Reading the interface of a minibinder for adenylate kinase

The target is adenylate kinase from the Bacteroidota/Chlorobiota group: MRLVLFGPPGAGKGTQAKRLAEQHGLVHLSTGDLFRAAIKAQTPLGQDADRYIRDGLLVPDSVTNGLVAEKLEEMDYDAFVLDGYPRTIPQAEWLMQHLADHDAPITAVVSLVVPEEDIVTRLSRRRTDSQTGAIYHLDFNPPPEDVPADRLVHRTDDHPDAIRTRLGEYHRETQPLEVFFRERSSFFEVDGTGALDDVQGRVADAIADTRGLSGI

The starting binder has 92 residues: QNPYVLPSNDPLIVAIYNSPRAIEIFEKGLEILKNNDDLRKFYPAFEKLYEFLKRTGKPDKEGLRQFLSQIDQFDDDAFDEFVSFLKALVAQ

Predicted complex (target, then binder):
Amino acid sequence: MRLVLFGPPGAGKGTQAKRLAEQHGLVHLSTGDLFRAAIKAQTPLGQDADRYIRDGLLVPDSVTNGLVAEKLEEMDYDAFVLDGYPRTIPQAEWLMQHLADHDAPITAVVSLVVPEEDIVTRLSRRRTDSQTGAIYHLDFNPPPEDVPADRLVHRTDDHPDAIRTRLGEYHRETQPLEVFFRERSSFFEVDGTGALDDVQGRVADAIADTRGLSGI
Amino acid sequence: QNPYVLPSNDPLIVAIYNSPRAIEIFEKGLEILKNNDDLRKFYPAFEKLYEFLKRTGKPDKEGLRQFLSQIDQFDDDAFDEFVSFLKALVAQ
């Protein structure tokens, strides 16, 4: 099973990716984790990425794609969920060709759909540690007891109008990628509202047909 | 067209460039980058922008544009957090 996961900010995409990985025995591949691992390992691509980051420069798609390729090769293209990649049409084109060349096509693309008002409600309970920048959610990821309450801020960006603006930007930037994958893969829009277990069940139901077809 | 690359007239970049509190904004930004394990690798690049500001009296507008475009590329949560802090500081 080889998945790509899309979702707007505040949709709980990262949490759903981790739960999906645990439920189905997948490796969760986040872009941030790929960069961190490669930089720590001092690979040639990790050293290149680290140099771009230290110099305040964009990491080229060739480096990002290369890091994805190295990780996929390490795990023999077996069972994964991609989170935060691809983010550009060139990255998506490269990924699809690369996986096809290794007889490891994408099984499904899952896009979490959350109504604007549900995102607004969820983010209204988000807090930021003013000292560390750590993000907590009062219901789903509460701050540790040793974090003083007066360090926790409710950012102005978590107010309804700011959230609606960010969602508009997300949809404008992500729509070309969704069109790309809808035309080229098994693409599922999944209702991302409600409890995490309910969303997890809906994702599992959506992809269940592809497991029977793909022969894993 | 690369979706990570911010326009030169991005409202946040312009607001920071024109802020009478630019030094404070950069100093608080450096604290966040230093103290967050996910963001710490961005500290050297932002420190160069801070040093430029201290030396010249004005932010490096193009350097800030490149930096913010880069942090968006790396991690959506890290971008959301850091950018939101900068917006809050500028709005004060």

On the target, the site includes a largely nonpolar patch formed by Phe35, Ile53, Leu57, Leu58 and Val59, along with charged residues such as Arg36, Asp55, Arg87, Asp157 and Arg166. The binder meets it mainly through helices 3, 4 and 5. Each candidate is made from the best design so far, the current lead, and compared with it. However plausible they look, the structures and binding effects are all computed, not measured.

1. The first candidate changes aspartate 72 to lysine in binder helix 4. The aspartate holds target Arg87 through a salt bridge and a backbone hydrogen bond. What is the expected change in affinity? A large increase. Lys72 keeps the hydrogen bond without that salt bridge, while binder Pro3 gains contact with target Arg87, and binder Phe74 and Asp75 engage target Arg36. The gain may come from this better seating of other residues. The candidate becomes the current lead.

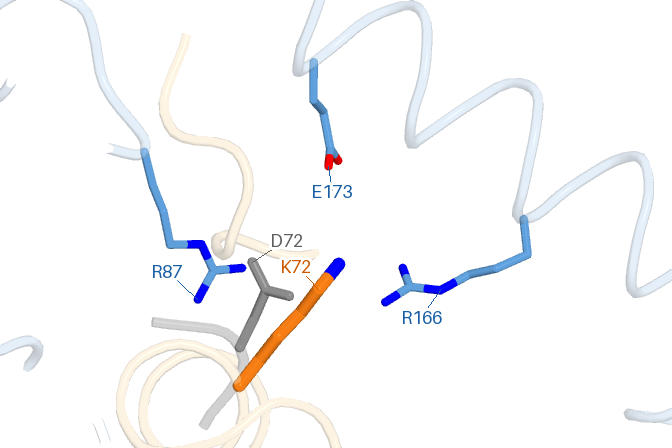
Aspartate 72 (gray) to lysine (orange), with target Arg87, Arg166 and Glu173 in blue. Only one of the repeated predictions is pictured each time, with dashes for its possible hydrogen bonds; the text follows the consensus of the predictions, so the two can differ.

2. Also in helix 4, Phe74 rests against target Phe35 and Arg36 and shares a backbone hydrogen bond with Gly32. Does changing phenylalanine 74 to isoleucine hurt binding? No, it is predicted to help. Ile74 keeps target Gly32 and Phe35, adds a backbone hydrogen bond to Thr31, and reaches Ile53 and Val59, although several contacts with Arg36 disappear. The compact, branched side chain probably fits the nonpolar patch better, and it is carried forward.

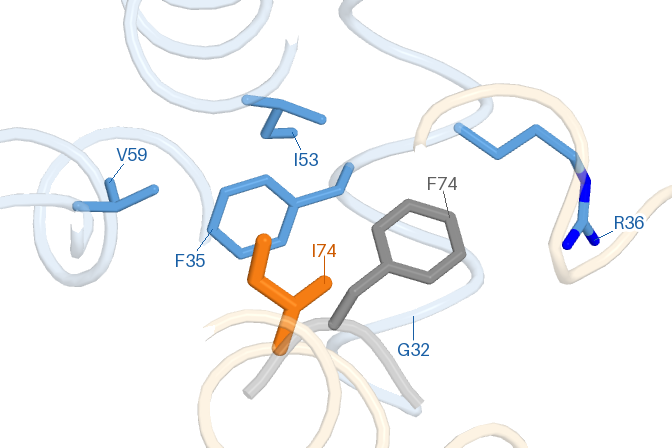
Phenylalanine 74 to isoleucine, with target Gly32, Phe35, Arg36, Ile53 and Val59.

3. In binder helix 3, Phe42 lies against target Ile53. Is changing phenylalanine 42 to leucine predicted to strengthen or weaken binding? To weaken it greatly. Leucine still touches Ile53, but binder Ile74 loses target Val59 and binder Asp75 loses target Gly32. The larger ring may brace this part of the interface, and the lead keeps it.

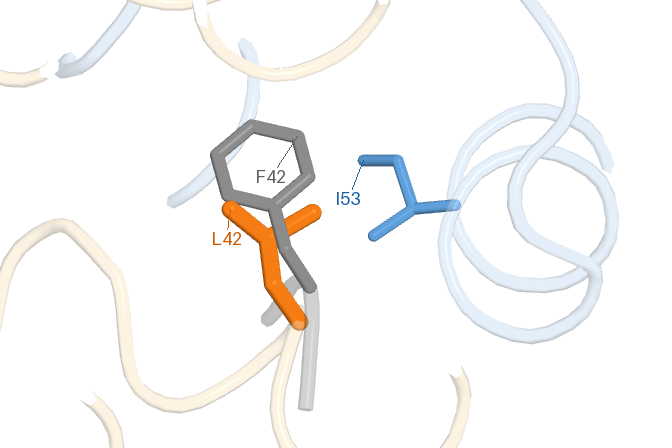
Phenylalanine 42 to leucine, beside target Ile53.

4. Gln73, in helix 4, contacts target Leu58 and Val59 and hydrogen-bonds to the Val59 backbone. Does the binder gain or lose affinity on changing glutamine 73 to isoleucine? It is predicted to lose a great deal. Ile73 keeps target Leu58 and makes a backbone hydrogen bond to Arg87, but both links to Val59 vanish. A hydrocarbon side chain cannot replace the amide's hydrogen bond, a likely reason for the loss. Glutamine stays.

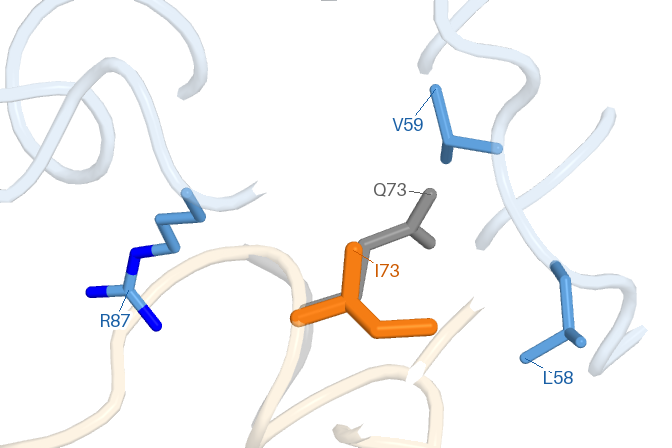
Glutamine 73 to isoleucine, with target Leu58, Val59 and Arg87.

5. Phe85, in helix 5, has no lasting contact with the target in the current lead. Is changing phenylalanine 85 to isoleucine likely to strengthen binding? No, the prediction is neutral. Isoleucine finds no steady partner either, which suggests that neither side chain contributes much to the interface. The substitution is not kept.

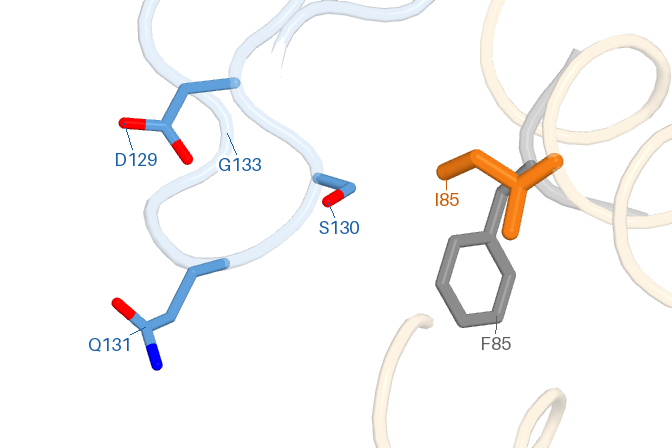
Phenylalanine 85 to isoleucine, with target Asp129, Ser130, Gln131 and Gly133.

6. Gln70, in helix 4, hydrogen-bonds to the backbones of target Tyr52 and Leu57 and touches Ile53, Gly56 and Leu57. What affinity change is expected from glutamine 70 to methionine? None to speak of. Methionine gives up both hydrogen bonds but keeps the packing and extends it to target Leu58. Added nonpolar contact plausibly offsets the lost polar bonds. The lead is unchanged.

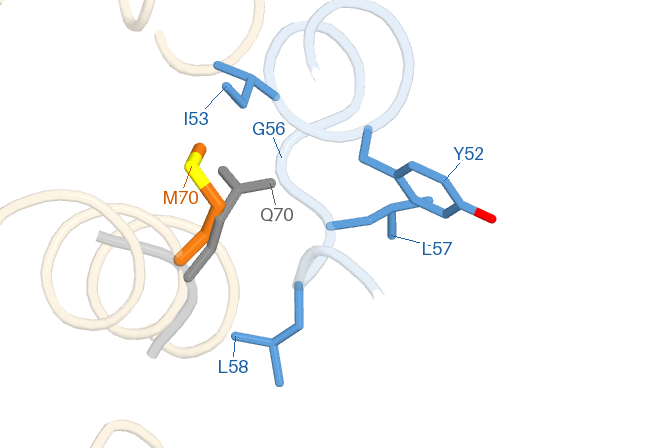
Glutamine 70 to methionine, with target Tyr52, Ile53, Gly56, Leu57 and Leu58.

7. This candidate combines glutamine 70 to leucine with alanine 88 to aspartate. Binder Gln70 has the contacts just described, while Ala88, in helix 5, has no steady partner. Does the pair hurt binding? No, predicted binding improves. Leu70 sits against target Ile53, Gly56 and Leu58. Asp88 meets target Arg155 and hydrogen-bonds to both the backbone and side chain of Thr156. The nonpolar fit, the new polar anchor or both could be responsible. Both substitutions enter the lead.

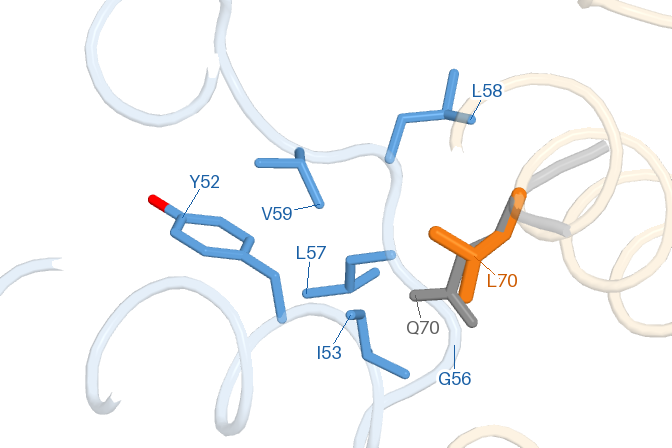
Glutamine 70 to leucine, with target Tyr52, Ile53 and Gly56 through Val59.

8. Lys28, in binder helix 2, sits away from the target. Is changing lysine 28 to glutamate predicted to strengthen or weaken binding? Neither; it stays about the same. Glutamate also makes no contact, so the charge reversal is probably too distant to matter. The lead retains lysine.

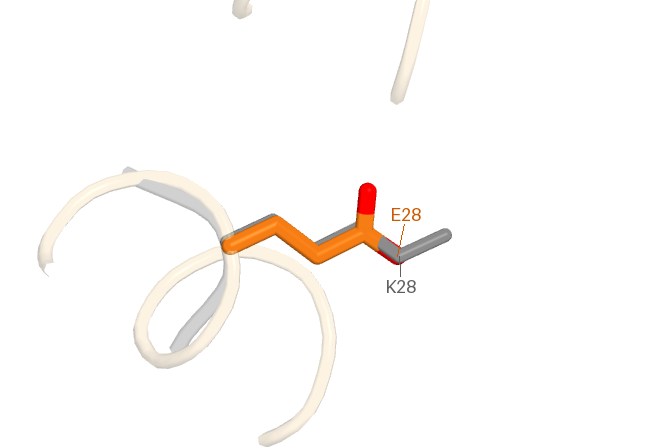
Lysine 28 to glutamate, with no target residue near enough to draw.

9. Binder Asp37, in a loop, only grazes target Arg36, while binder Asp88 holds target Arg155 and Thr156. Is affinity gained or lost by changing aspartate 37 to tyrosine together with aspartate 88 to histidine? The prediction is a loss. Tyr37 now leans on target Arg36, and His88 touches target Val153 with no hydrogen bonds to Thr156. Losing those bonds is a plausible cause, though the two effects cannot be separated. Neither substitution is kept.

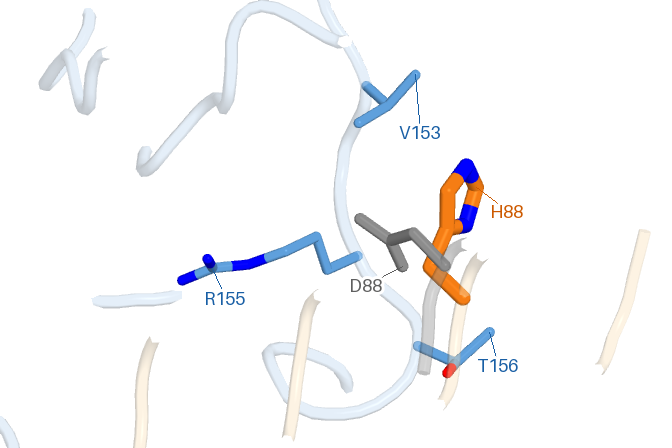
Aspartate 88 to histidine, with target Val153, Arg155 and Thr156.

10. With Leu70 and Asp88 now in the binder, Gln73 still touches target Leu58 and Val59 and bonds to the latter's backbone. Is glutamine 73 to isoleucine likely to strengthen binding in this setting? No, modelled binding is far weaker. Ile73 contacts only target Leu58. The same result in two backgrounds supports the importance of the link to Val59, and glutamine remains.

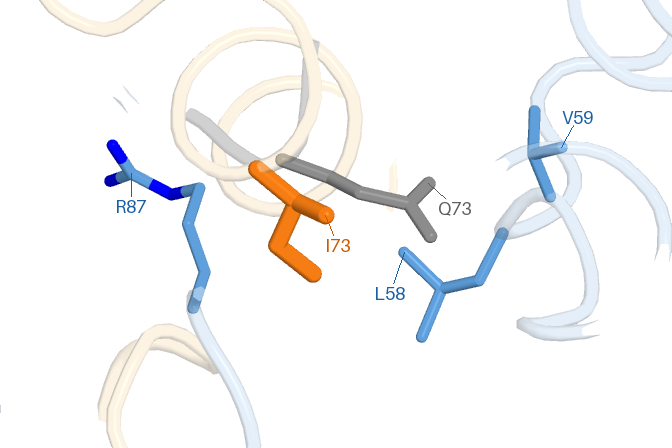
Glutamine 73 to isoleucine, shown with target Leu58, Val59 and Arg87.

11. Ala45, in helix 3, brushes the target stretch from Ile53 to Gly56. What is the expected affinity change for alanine 45 to serine? Essentially none. Serine hydrogen-bonds to the backbone of target Ile53, and binder Lys48 to that of target Arg54. These bonds may only repay the cost of taking polar groups out of water. Alanine stays.

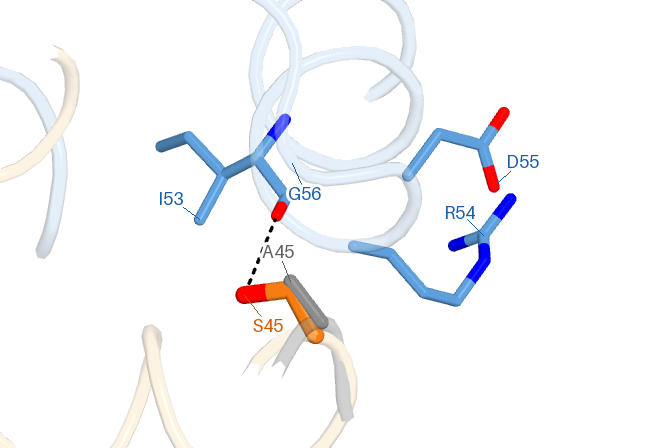
Alanine 45 to serine, with target Ile53, Arg54, Asp55 and Gly56.

12. Binder Leu70 lies against target Ile53, Gly56 and Leu58. Does changing leucine 70 to phenylalanine hurt binding? Yes, it is predicted to hurt badly. The ring touches target Leu57 in place of Leu58. Binder Phe42 also loses target Ile53, and binder Ile74 loses its hydrogen bond to target Thr31. A bulky, rigid ring seems to displace its neighbors, so the candidate is set aside.

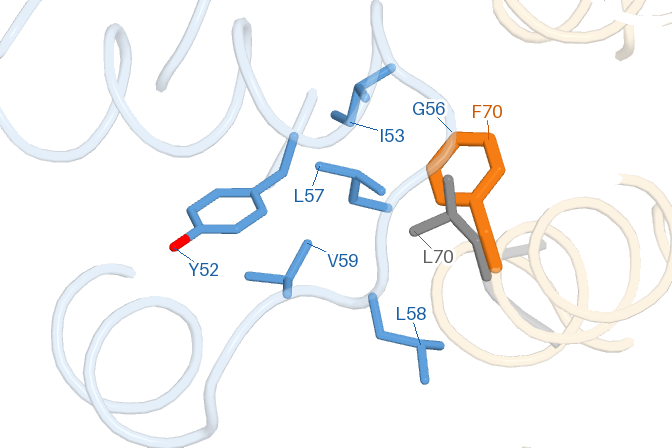
Leucine 70 to phenylalanine, with target Tyr52, Ile53 and Gly56 through Val59.

13. Ser84, in helix 5, touches target Asp157. Is changing serine 84 to glutamine predicted to strengthen or weaken binding? To weaken it. Glutamine reaches target Arg155 as well, but binder Lys87 loses its packing against Asp157, and binder Asp88 loses both Arg155 and its bond to the target Thr156 backbone. The longer side chain probably crowds out more useful contacts. Serine is retained.

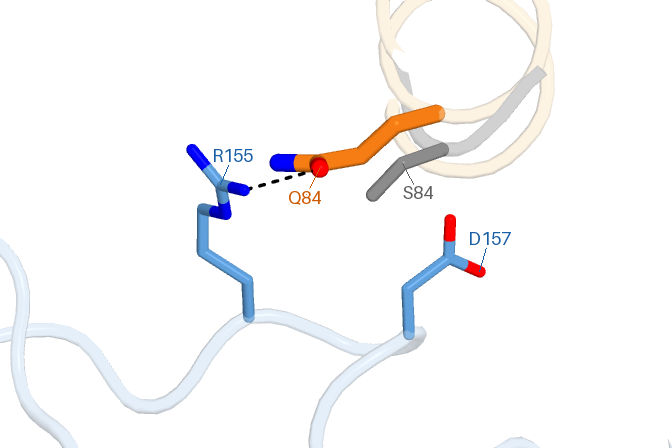
Serine 84 to glutamine, with target Arg155 and Asp157.

14. Binder Ala45 makes only glancing contact with target Ile53 through Gly56. Does the binder gain or lose affinity on changing alanine 45 to leucine? It loses predicted affinity. Leucine presses on target Gly56, while binder Lys41 loses target Ile53 and binder Lys48 loses its salt bridge to target Asp55. Since serine is tolerated, the position appears to have room only for small side chains. The lead stands.

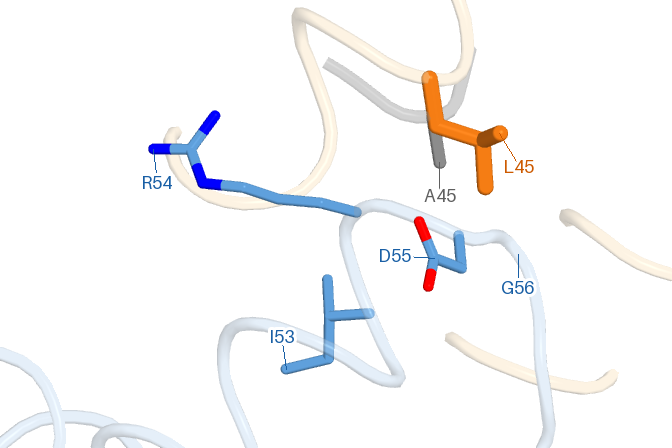
Alanine 45 to leucine, with target Ile53, Arg54, Asp55 and Gly56.

15. The ring of binder Phe42 rests on target Ile53. Is changing phenylalanine 42 to isoleucine likely to strengthen binding? No, it is expected to weaken it sharply. The Ile53 contact survives, but binder Ile74 loses its hydrogen bond to target Thr31. As with leucine, the direct contact does not explain the drop; the ring's size and shape may support nearby residues. Phenylalanine stays.

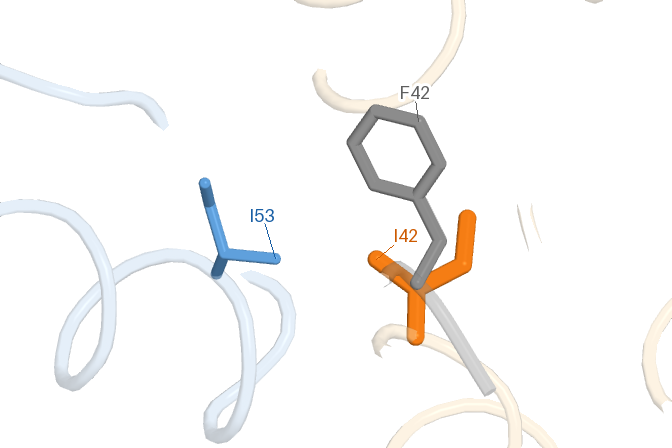
Phenylalanine 42 to isoleucine, beside target Ile53.

16. This candidate pairs leucine 70 to methionine with lysine 72 to glutamine. Leu70 touches target Ile53, Gly56 and Leu58, and Lys72 in this lead has a salt bridge to target Glu173 besides its backbone bond to Arg87. What affinity change is expected? A decrease. Met70 adds target Leu57, but uncharged Gln72 keeps only the backbone bond, and binder Ile74 loses its bond to target Gly32. The missing salt bridge may contribute, though neither substitution is tested alone in this lead. Both are dropped.

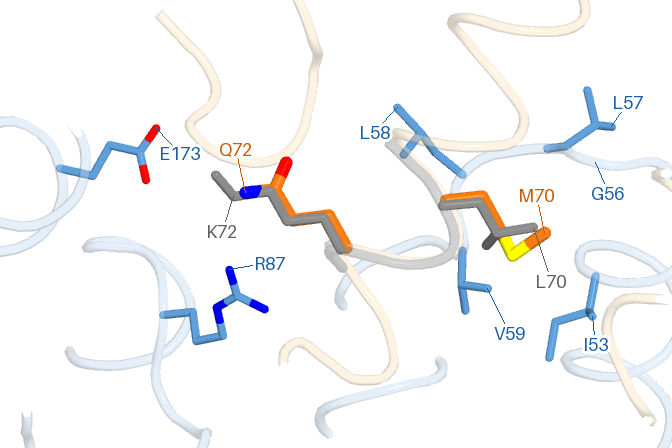
Leucine 70 to methionine and lysine 72 to glutamine, with target Ile53, Gly56 through Val59, Arg87 and Glu173.

17. At the binder's amino terminus, Gln1 skims target Thr88. Does changing glutamine 1 to methionine hurt binding? No, computed binding is essentially unchanged. Methionine makes no lasting contact, as might be expected at a loose chain end, and it is not adopted.

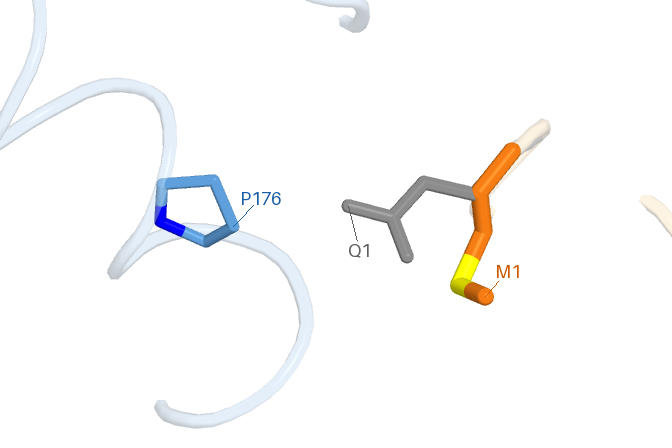
Glutamine 1 to methionine, with target Pro176.

18. Asp76, at the start of helix 5, lies against target Arg87 and forms a salt bridge with it. Is changing aspartate 76 to proline predicted to strengthen or weaken binding? Neither; it stays about level. Proline only grazes target Thr31 and Arg87. The salt bridge may be worth little, or proline's suitability for the start of a helix may compensate. The lead is unchanged.

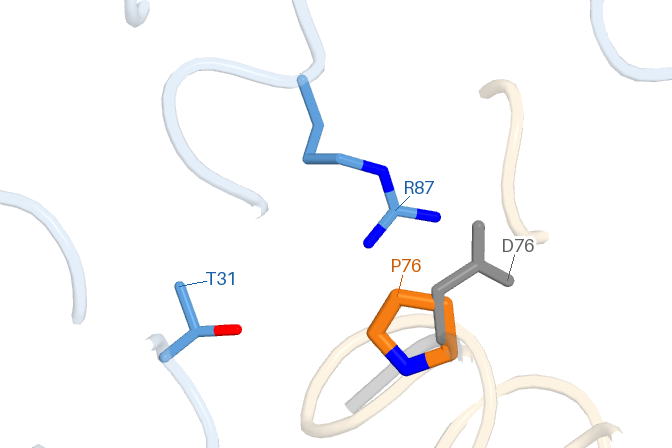
Aspartate 76 to proline, with target Thr31 and Arg87.

The best design overall is candidate 7, which carries glutamine 70 to leucine, aspartate 72 to lysine, phenylalanine 74 to isoleucine and alanine 88 to aspartate. It is predicted to bind far better than the start, and its interface is modelled with confidence.

Its sequence is: QNPYVLPSNDPLIVAIYNSPRAIEIFEKGLEILKNNDDLRKFYPAFEKLYEFLKRTGKPDKEGLRQFLSLIKQIDDDAFDEFVSFLKDLVAQ

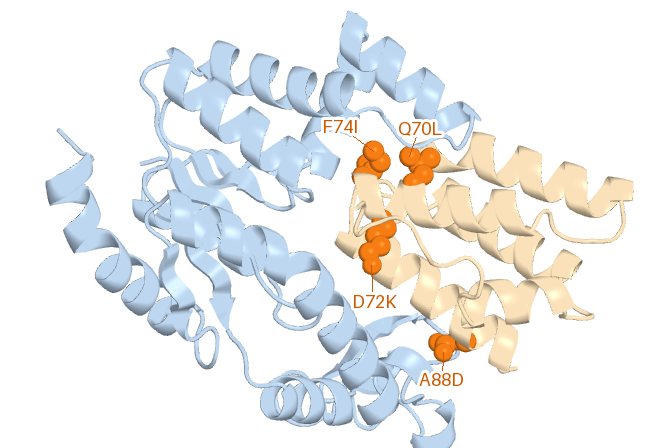
The final complex, with the target pale blue, the binder pale orange and the side chains that differ from the start as orange spheres.

The predictions favor a binder whose helix 4 fits closely against the target's nonpolar patch. That means isoleucine at 74 against target Phe35 and Ile53, glutamine at 73 to bond with the target Val59 backbone, and lysine rather than aspartate at 72, within reach of target Glu173. Binder position 70 accommodates leucine, and methionine matches glutamine there, but phenylalanine is strongly disfavored.

On the flanks, the predictions favor phenylalanine at binder position 42 and small residues at 45 and 84. Aspartate at 88 offers hydrogen bonds to target Thr156, although its benefit is seen only together with Leu70. The changes to avoid are leucine or isoleucine at 42, isoleucine at 73, and added bulk that wins one contact at its neighbors' expense. The substitutions tried at binder positions 1, 28, 76 and 85 make little predicted difference.